Interviewer: The target is a LytTr DNA-binding domain-containing protein from Mucilaginibacter, possibly just one domain of it: MKQLLNFGTDFSLGAEPDNKKIRLVIYKKDLELVCRKTTLMEIKRFLDSTEEKLFKGRLQLLKDHDHILIKAKNEVAGITTRQALYNYLASVS

The starting binder is an antibody Fv: VH: EVQLLESGGGLVQPGGSLRLSCAASGFTVSSYTMNWVRQAPGKGLEWVSSIFRRGGPPYYADSLKGRFTISRDNSKNTLYLQMNSLRAEDTAVYYCARSEDPGFDIWGQGTLVTVSS VL: QSVLTQPPSASGTPGQRVTISCTGTSSNSGLNNYVSWYQQLPGTAPKLLIYGNKPGSSGVPNRFSGSKSGTSASLAISGLRSEDFADYYCGTWETSVNQSVFGGGTRLEIK

Here is the predicted structure of the unmutated complex.
């Protein structure tokens, strides 16, 4: 059973093992909407840096201080925090 | 100097509407996440609504049931709270607050809304 | 109601150290967030004291500190003074419902 980060809406964020990486997935109504292959280390570096955005594709992470906006295409699927996102992703790997 | 000044509170009957304003000075409203927080007399703080600077929809407490709308007018550097279908339990001091981090770092002095027959 | 639980009151004597707890930060919704602490002096608007373990603004004395352990966050106030008589609130962003939440508040009395 995959553990999801829920936003209390139709959207949720999932992370799946993918060999040496993880596959981030944004779901809408339990259907895969967008995905992105990455690593926990890449996300941790982003969270600890001054960079405001990670990824350029259809799945993006936008940093606003300690808030992290999870974007699918041009829509904000949900807002989490640096610590909550890190703890979720660490729990999957 | 950074300041927030709420206005528009007053006495209103149940079922009525009221629009609160929060004028910001010393910073640009669109550059920060902006919030409404209320406090009923003798009670604790209750978050009402937020609008995030980096986008996304407005967010609301479940207790509002779609009756309130947060908005901002960048040309007037002002945050608003439109309150409809007011109830007695909406009686409170309403604060606007700015977020620089997840914490609310600047608060106004509040404006009192009284909902009573 | 609030998903953050605080004791309704706390007390101490001048010069002592007191802690105020805020529970439910990670266990109720999968949240494991920084907690903000606010001081509300009688008749005034709240003021941000602490964000996580950092002062919320300049002018907050270093005798105020925040910490987190497991499902609980704490505000510690050392060197208690009579002017610390106030209500104290914790707050955080709850990812699982995408809402901000406050604890119920703790009234600190200085004996």
């Amino acid at each position: 059973m995959k553990q999801l980060l829920n936003f209390g809406t139709d959207f949720s964020l999932g992370a799946e093992p993918d060999n040496k990486k993880i596959r981030l997935v944004i779901y809408k109504k339990d259907l895969e909407l967008v995905c992105r292959k990455t690593t926990l280390m890449e996300i941790k570096r982003f969270l600890d840096s001054t960079e405001e955005k990670l990824f350029k594709g259809r799945l993006q992470l936008l940093k606003d201080h300690d808030h992290i906006l999870i974007k699918a295409k041009n829509e904000v699927a949900g807002i989490t925090t640096r610590q909550a996102l890190y703890n979720y992703l660490a729990s999957v790997s | 100097e950074v300041q927030l000044l709420e206005s528009g509170g007053g006495l209103v009957q149940p079922g009525g509407s009221l629009r609160l304003s929060c004028a910001a000075s010393g910073f640009t409203v669109s550059s920060y996440t902006m919030n409404w927080v209320r406090q009923a007399p003798g009670k604790g703080l209750e978050w009402v609504s937020s609008i995030f600077r980096r986008g996304g929809p407005p967010y609301y407490a479940d207790s509002l049931k779609g009756r309130f709308t947060i908005s901002r007018d960048n040309s007037k550097n002002t945050l608003y709270l439109q309150m409809n279908s007011l109830r007695a339990e909406d009686t409170a001091v309403y604060y606007c607050a700015r977020s620089e981090d997840p914490g609310f770092d600047i608060w106004g002095q509040g404006t009192l809304v009284t909902v009573s027959s | 109601q609030s998903v953050l639980t605080q004791p309704p009151s706390a007390s101490g004597t001048p010069g002592q150290r007191v802690t105020i707890s805020c529970t439910g930060t990670s266990s109720n919704s999968g949240l494991n967030n920084y907690v903000s602490w606010y001081q509300q002096l009688p008749g005034t608007a709240p003021k941000l004291l602490i964000y996580g373990n950092k002062p919320g603004s300049s002018g907050v004395p270093n005798r105020f500190s925040g910490s987190k352990s497991g499902t609980s966050a704490s505000l510690a106030i050392s060197g208690l003074r009579s002017e610390d008589f106030a209500d104290y609130y914790c707050g955080t962003w709850e990812t699982s419902v995408n809402q901000s939440v406050f604890g119920g508040g703790t009234r600190l009395e200085i004996k």

Where does it sit?

Designer: Across strands bearing the target's Asp64, His67, Leu69 and Ile79 to Thr81, plus loops around Phe7, Glu52 and Asp66. These structures and all binding effects are a model's predictions, not measurements. Numbering is sequential along each chain. Binder residues are marked VH or VL; unmarked ones are the target's. The parent is the best design so far.

Interviewer: In CDR-L3, VL Thr95 touches Leu5 and Phe7 and hydrogen-bonds to Thr80, while VL Asn98 touches Phe7 and bonds to Ile79's backbone. Is the VL Thr95Val, Asn98Gln mutant a stronger binder?

Designer: Yes, predicted stronger, so it becomes the parent. Valine lies against Phe7 and Thr80 without the hydrogen bond; glutamine keeps the Ile79 bond and also reaches Gly78. Nonpolar contact and extra reach may both help, but they can't be separated.

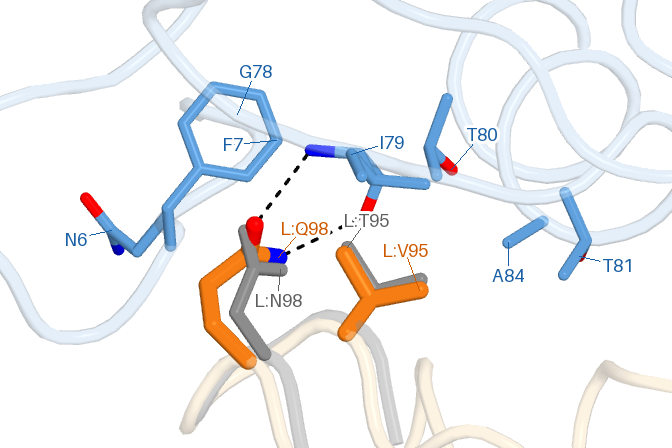
VL Thr95Val and Asn98Gln near Phe7, Ile79 and Thr80, with old side chains gray, new ones orange and target residues blue. Dashes in these pictures mark polar contacts in a single prediction; the text goes by what most predictions agree on, which may be fewer bonds.

Interviewer: VH Gly55 grazes Leu69 and Val76; VL Ser96 bonds to Gly8, backbone to backbone. Are VH Gly55Phe and VL Ser96Asp together likely to be harmful?

Designer: Yes, likely harmful. Phenylalanine meets Val76 and the Gly8 bond survives, so the contacts don't explain the loss.

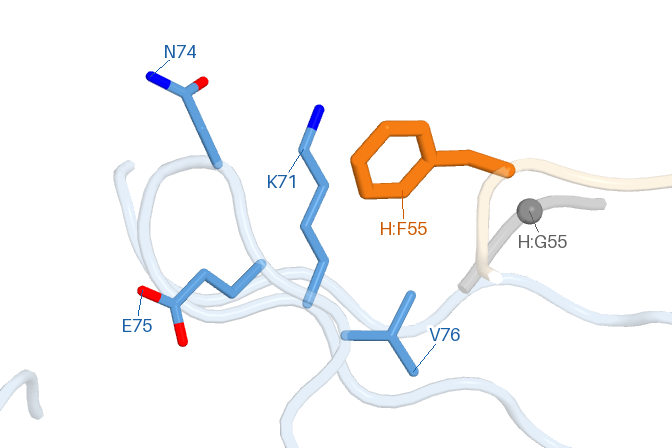
VH Gly55Phe near Val76.

Interviewer: I only have budget for improvements. VH Ser99, in CDR-H3, has no lasting target contact. Does VH Ser99Val qualify?

Designer: It doesn't; predicted binding is flat. Valine only brushes His67, probably too lightly to matter.

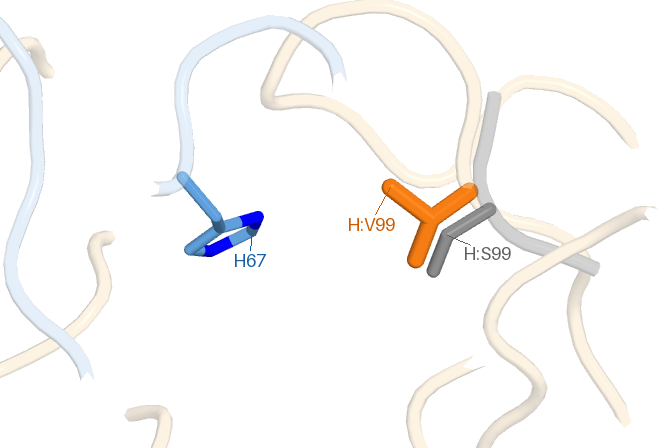
VH Ser99Val near His67.

Interviewer: In CDR-H2, VH Arg54 salt-bridges Glu52, bonds to Lys63's backbone and touches Asp64 and Leu69. Tell me if VH Arg54Val compromises binding.

Designer: It doesn't; it strengthens predicted binding, and we keep it. Valine nestles among Leu62, Lys63, Asp64 and Leu69. VH Arg53 takes over the Glu52 bridge, and VH Pro57 meets Val76. The leucine-lined patch apparently prefers a nonpolar group, with a neighbor supplying the charge.

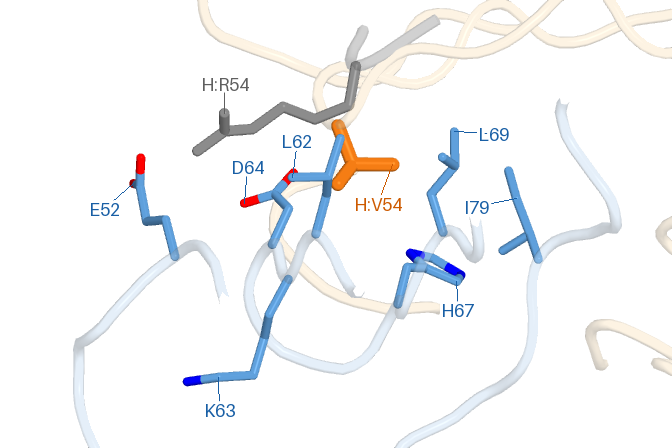
VH Arg54Val among Glu52, Leu62, Asp64 and Leu69.

Interviewer: VH Arg53 bridges Glu52 and Asp64, VH Glu100 has a backbone-mediated bond to His65, VL Asn32 skims Ala84 and its neighbors, and VL Ser96 holds Gly8. Does combining VH Arg53Asn, VH Glu100Asp, VL Asn32Tyr and VL Ser96Arg beat the parent?

Designer: No, it's predicted to be far weaker. The binder shifts, and none of the new residues keeps steady contact. Losing the salt bridges is a plausible cause, though not isolated.

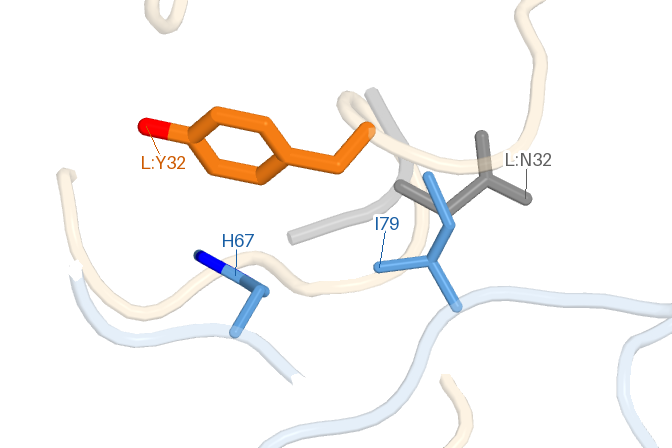
VL Asn32Tyr, with the old binder laid onto the new pose and His67 and Ile79 drawn.

Interviewer: VH Val54 touches Leu62, Lys63, Asp64 and Leu69. Is VH Val54Ala likely to hurt?

Designer: Yes, it likely does. Alanine loses Leu62 and Lys63, and VH Arg53 lets go of Glu52, though VH Thr33 gains a bond to Asp64. A methyl group seems too small for this patch.

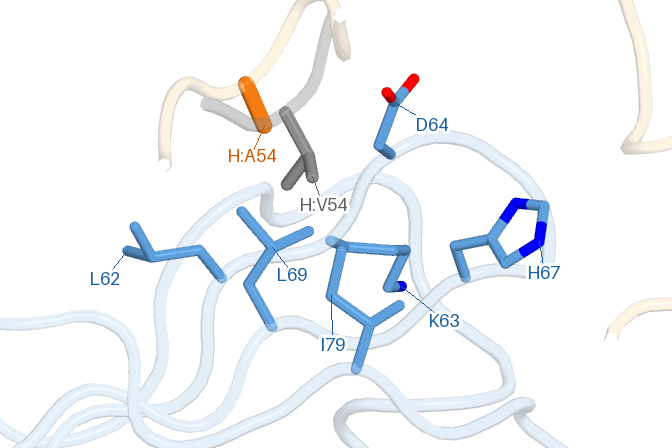
VH Val54Ala near Leu62, Lys63, Asp64 and Leu69.

Interviewer: VL Gln98 lies along Phe7, Gly78 and Ile79, bonding to the last one's backbone. Does VL Gln98Val earn a place in my budget?

Designer: It doesn't; predicted binding drops sharply. Valine touches Ile79 and Thr80, but its side chain cannot hydrogen-bond. The pose shifts, and despite new bonds elsewhere, VH Val54 loses Leu62 and Lys63. Glutamine's long amide side chain probably anchors the orientation.

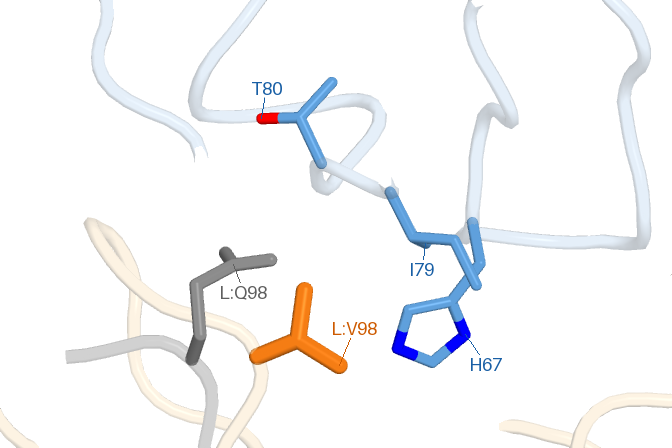
VL Gln98Val near Ile79 and Thr80, with the old binder laid onto the new pose.

Interviewer: VL Trp93 also bonds to Ile79's backbone, and covers Ile79 and Thr81. Tell me if VL Trp93Tyr with VL Gln98Asn compromises binding.

Designer: Yes, severely, in the prediction. Tyrosine keeps tryptophan's contacts. Asparagine bonds to the backbones of Phe7 and Ile79 but lacks glutamine's packing, and VH Glu100 loses its His65 bond. Smaller side chains may fit less snugly, though either mutation could be responsible.

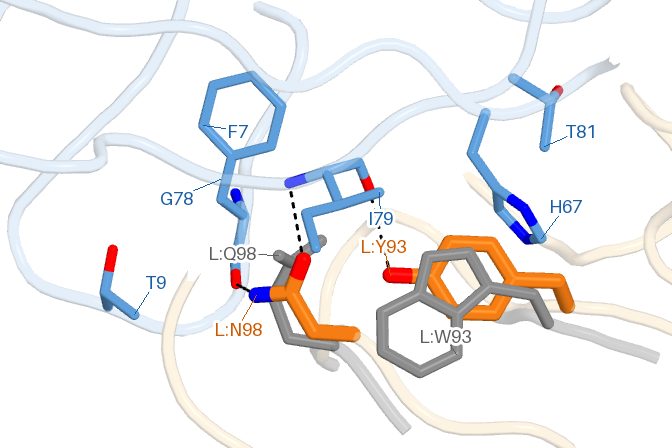
VL Trp93Tyr and Gln98Asn near Phe7, Ile79 and Thr81.

Interviewer: VH Asp101 skims His65 to His67, VH Pro102 rests on Asp66, and VL Asn33 and VL Ser100 have no stable contacts. Is a mutant with VH Asp101Gly, VH Pro102Thr, VL Asn33Ser and VL Ser100Asn stronger?

Designer: Yes, predicted stronger, and all four carry forward. Threonine bonds to Asp66 through side chain and backbone, and touches His67. Serine bonds to Thr81, while the glycine and new asparagine add little contact. VL Asn32 gains a backbone bond with Ala84 and VL Tyr34 meets Asp66, though VH Glu100's His65 bond goes. Replacing proline, which cannot donate hydrogen bonds, plausibly suits Asp66, but no mutation is isolated.

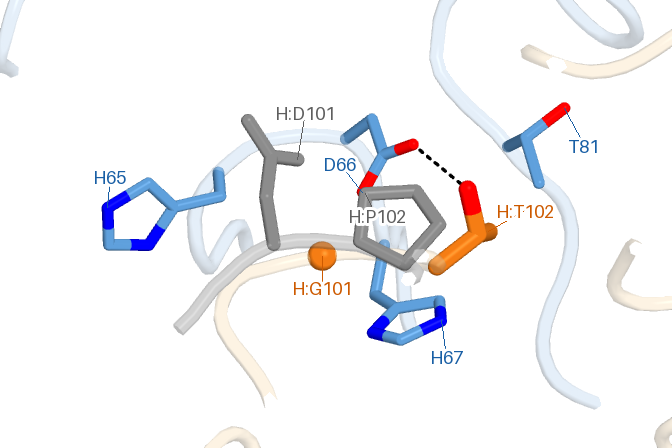
VH Asp101Gly and Pro102Thr near His65, Asp66 and His67.

Interviewer: With VL Tyr34 now against Asp66, is VL Tyr34Asp likely to be harmful?

Designer: No, likely neutral, so the parent stays. It puts like charges close together, and the contacts don't show why that's tolerated.

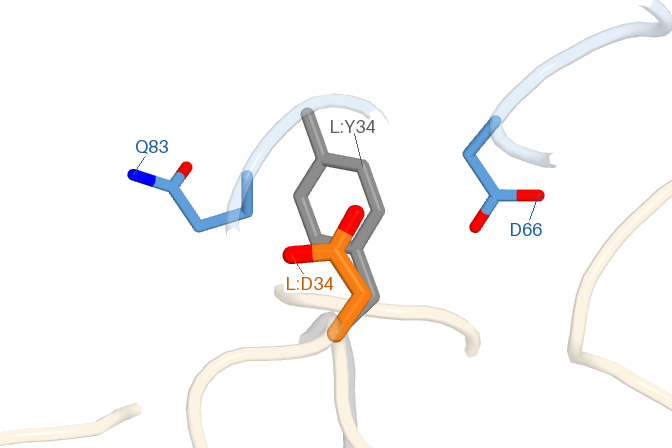
VL Tyr34Asp near Asp66 and Gln83.

Interviewer: VH Pro57 sits on Val76, and VL Val95 on Phe7 and Thr80. Does VH Pro57Ser with VL Val95Gln qualify as an improvement?

Designer: It doesn't; predicted binding falls steeply. Serine hardly reaches Val76. Glutamine bonds to Thr80 and touches Leu5 but leaves Phe7. Weakening these nonpolar contacts probably costs more than the bond returns.

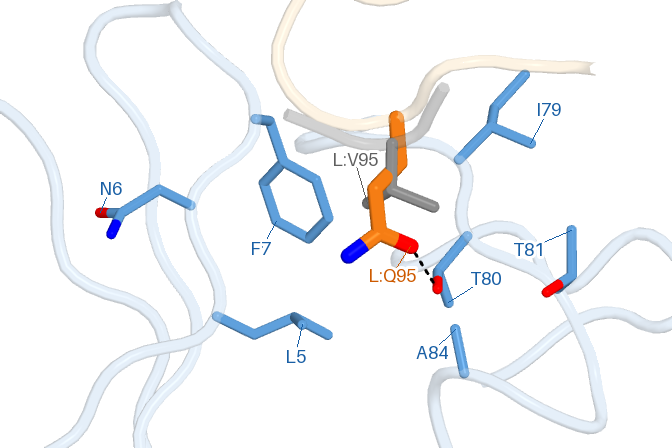
VL Val95Gln near Leu5, Phe7 and Thr80.

Interviewer: VH Glu100 touches His65, VL Ser33 bonds to Thr81, VL Ser96 holds Gly8, and VL Val97 brushes Phe7. Tell me if VH Glu100Leu with VL Ser33Asp, Ser96Asp and Val97Asn compromises binding.

Designer: Yes, predicted binding suffers. VL Asp33 trades Thr81 for contact with Gln83, and VL Asn32 loses its Ala84 bond. The other three keep their contacts, so a loosened CDR-L1 is one possible explanation.

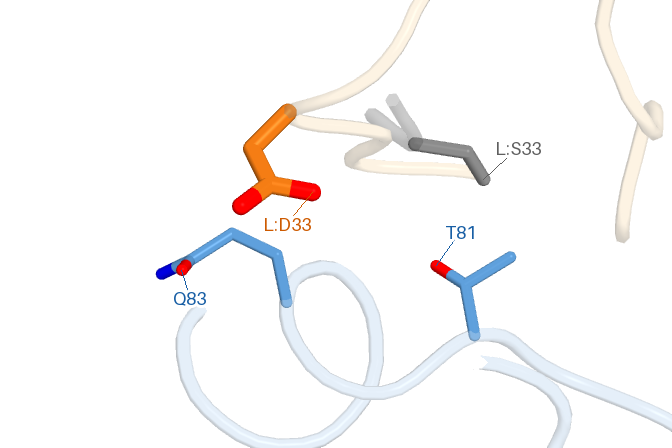
VL Ser33Asp near Thr81 and Gln83.

Interviewer: VH Phe52 covers His67 and Ile79, VH Tyr59 touches Ile79, VH Gly55 skims Leu69 and Ile79, and VL Asn28 skims Leu4 to Asn6. Do VH Phe52Trp, Gly55Thr and Tyr59Phe plus VL Asn28Arg make a stronger binder?

Designer: No, a far weaker one in the model. The aromatics keep their partners and the other two remain marginal, but VH Val54 loses Leu62 and Lys63. Added bulk may displace CDR-H2.

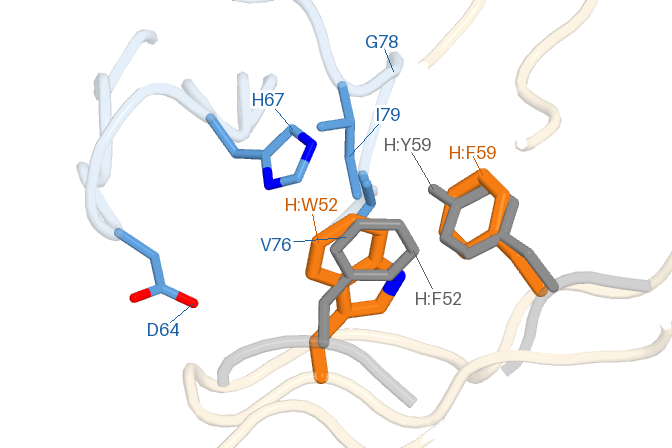
VH Phe52Trp and Tyr59Phe near His67 and Ile79.

Interviewer: VH Tyr59 meets Ile79, VL Tyr34 meets Asp66, and VL Ser96 and Val97 lie by Gly8 and Phe7. Is VH Tyr59Leu with VL Tyr34Ser, Ser96Thr and Val97Ile likely to do harm?

Designer: Yes, probably. VL Ser34 leaves Asp66, while the others keep their contacts. VH Val54 again slips off Leu62 and Lys63, which may matter more, since replacing VL Tyr34 with aspartate was neutral.

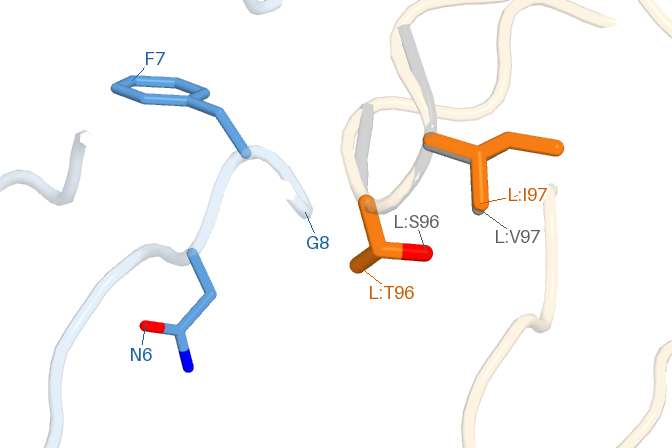
VL Ser96Thr and Val97Ile near Phe7 and Gly8.

Interviewer: VH Phe52 covers His67 and Ile79, VH Val54 fills the leucine patch, VH Pro57 meets Val76, and VL Ser33 holds Thr81. Should I spend on VH Phe52Trp, Val54Leu and Pro57Thr with VL Ser33His?

Designer: No; predicted binding goes far down. The pose shifts, and threonine and histidine lose touch with the target. Tryptophan keeps its partners, but leucine retains only Leu62 and Leu69. With so much disturbed, no single mutation takes the blame.

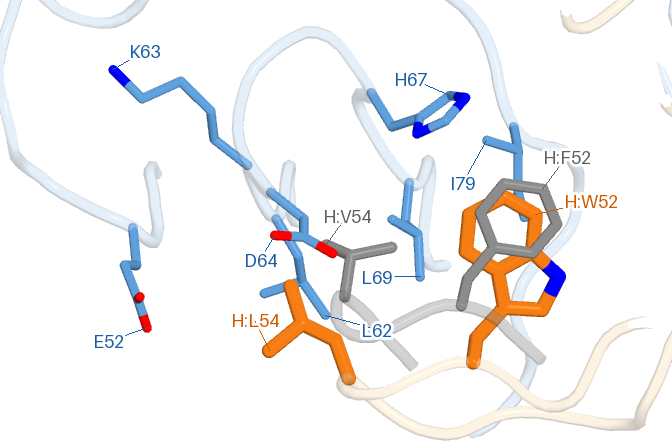
VH Val54Leu and Phe52Trp near Leu62, His67, Leu69 and Ile79.

Interviewer: Framework residue VL Tyr51 bonds to Asp66, and VH Val54 occupies the leucine patch. Tell me if VH Val54Phe with VL Tyr51Pro compromises binding.

Designer: No, predicted binding is intact, but no better. Phenylalanine keeps valine's partners and adds His67 and Ile79. Proline loses the Asp66 bond, and VL Tyr34 moves to His67 and Thr81. Gains and losses may cancel.

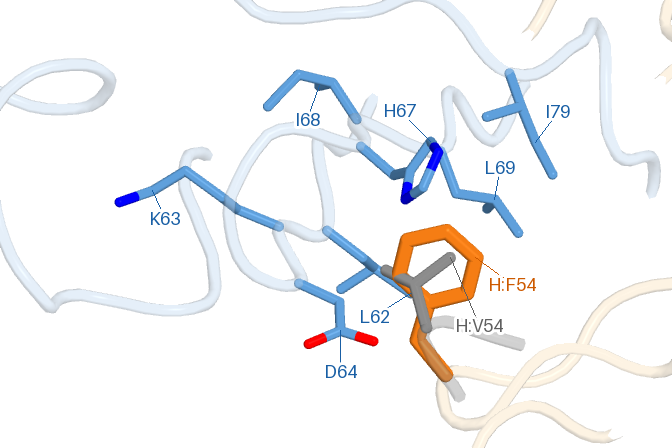
VH Val54Phe among Leu62, His67, Leu69 and Ile79.

Interviewer: Which design comes out best?

Designer: The one carrying VH Arg54Val, Asp101Gly and Pro102Thr with VL Asn33Ser, Thr95Val, Asn98Gln and Ser100Asn. It is predicted to bind far better than the start, with a confidently modelled interface: VH: EVQLLESGGGLVQPGGSLRLSCAASGFTVSSYTMNWVRQAPGKGLEWVSSIFRVGGPPYYADSLKGRFTISRDNSKNTLYLQMNSLRAEDTAVYYCARSEGTGFDIWGQGTLVTVSS VL: QSVLTQPPSASGTPGQRVTISCTGTSSNSGLNSYVSWYQQLPGTAPKLLIYGNKPGSSGVPNRFSGSKSGTSASLAISGLRSEDFADYYCGTWEVSVQQNVFGGGTRLEIK

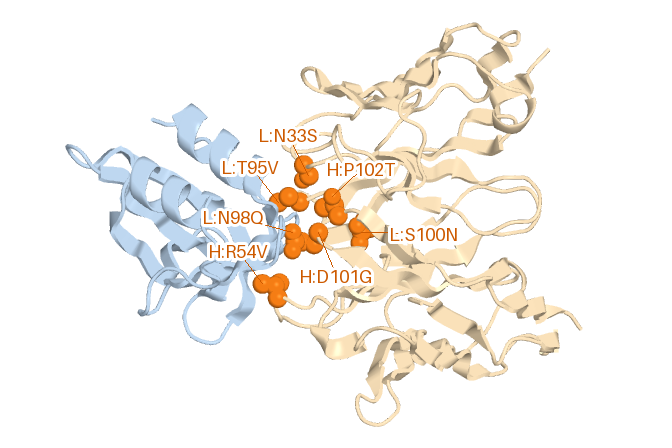
The final complex, with the target pale blue, the binder pale orange and side chains that differ from the start as orange spheres.

Interviewer: What does this target want from a binder?

Designer: The predictions favor a nonpolar side chain larger than alanine at VH 54, against Leu62 and Leu69, and glutamine at VL 98, reaching Ile79's backbone. With less certainty, since these changed only in groups, they favor arginine at VH 53 for Glu52 and Asp64, aromatics around Ile79 at VH Phe52, VH Tyr59 and VL Trp93, and compact nonpolar residues at VH 57 and VL 95 for Val76 and Phe7. Small hydroxyl side chains at VH 102 and VL 33 appear to suit Asp66 and Thr81.

They argue against shortening VL Gln98, shrinking VH Val54 or restoring its arginine, and combinations that pull it off Leu62 and Lys63. An extra hydrogen bond often fails to make up for lost packing.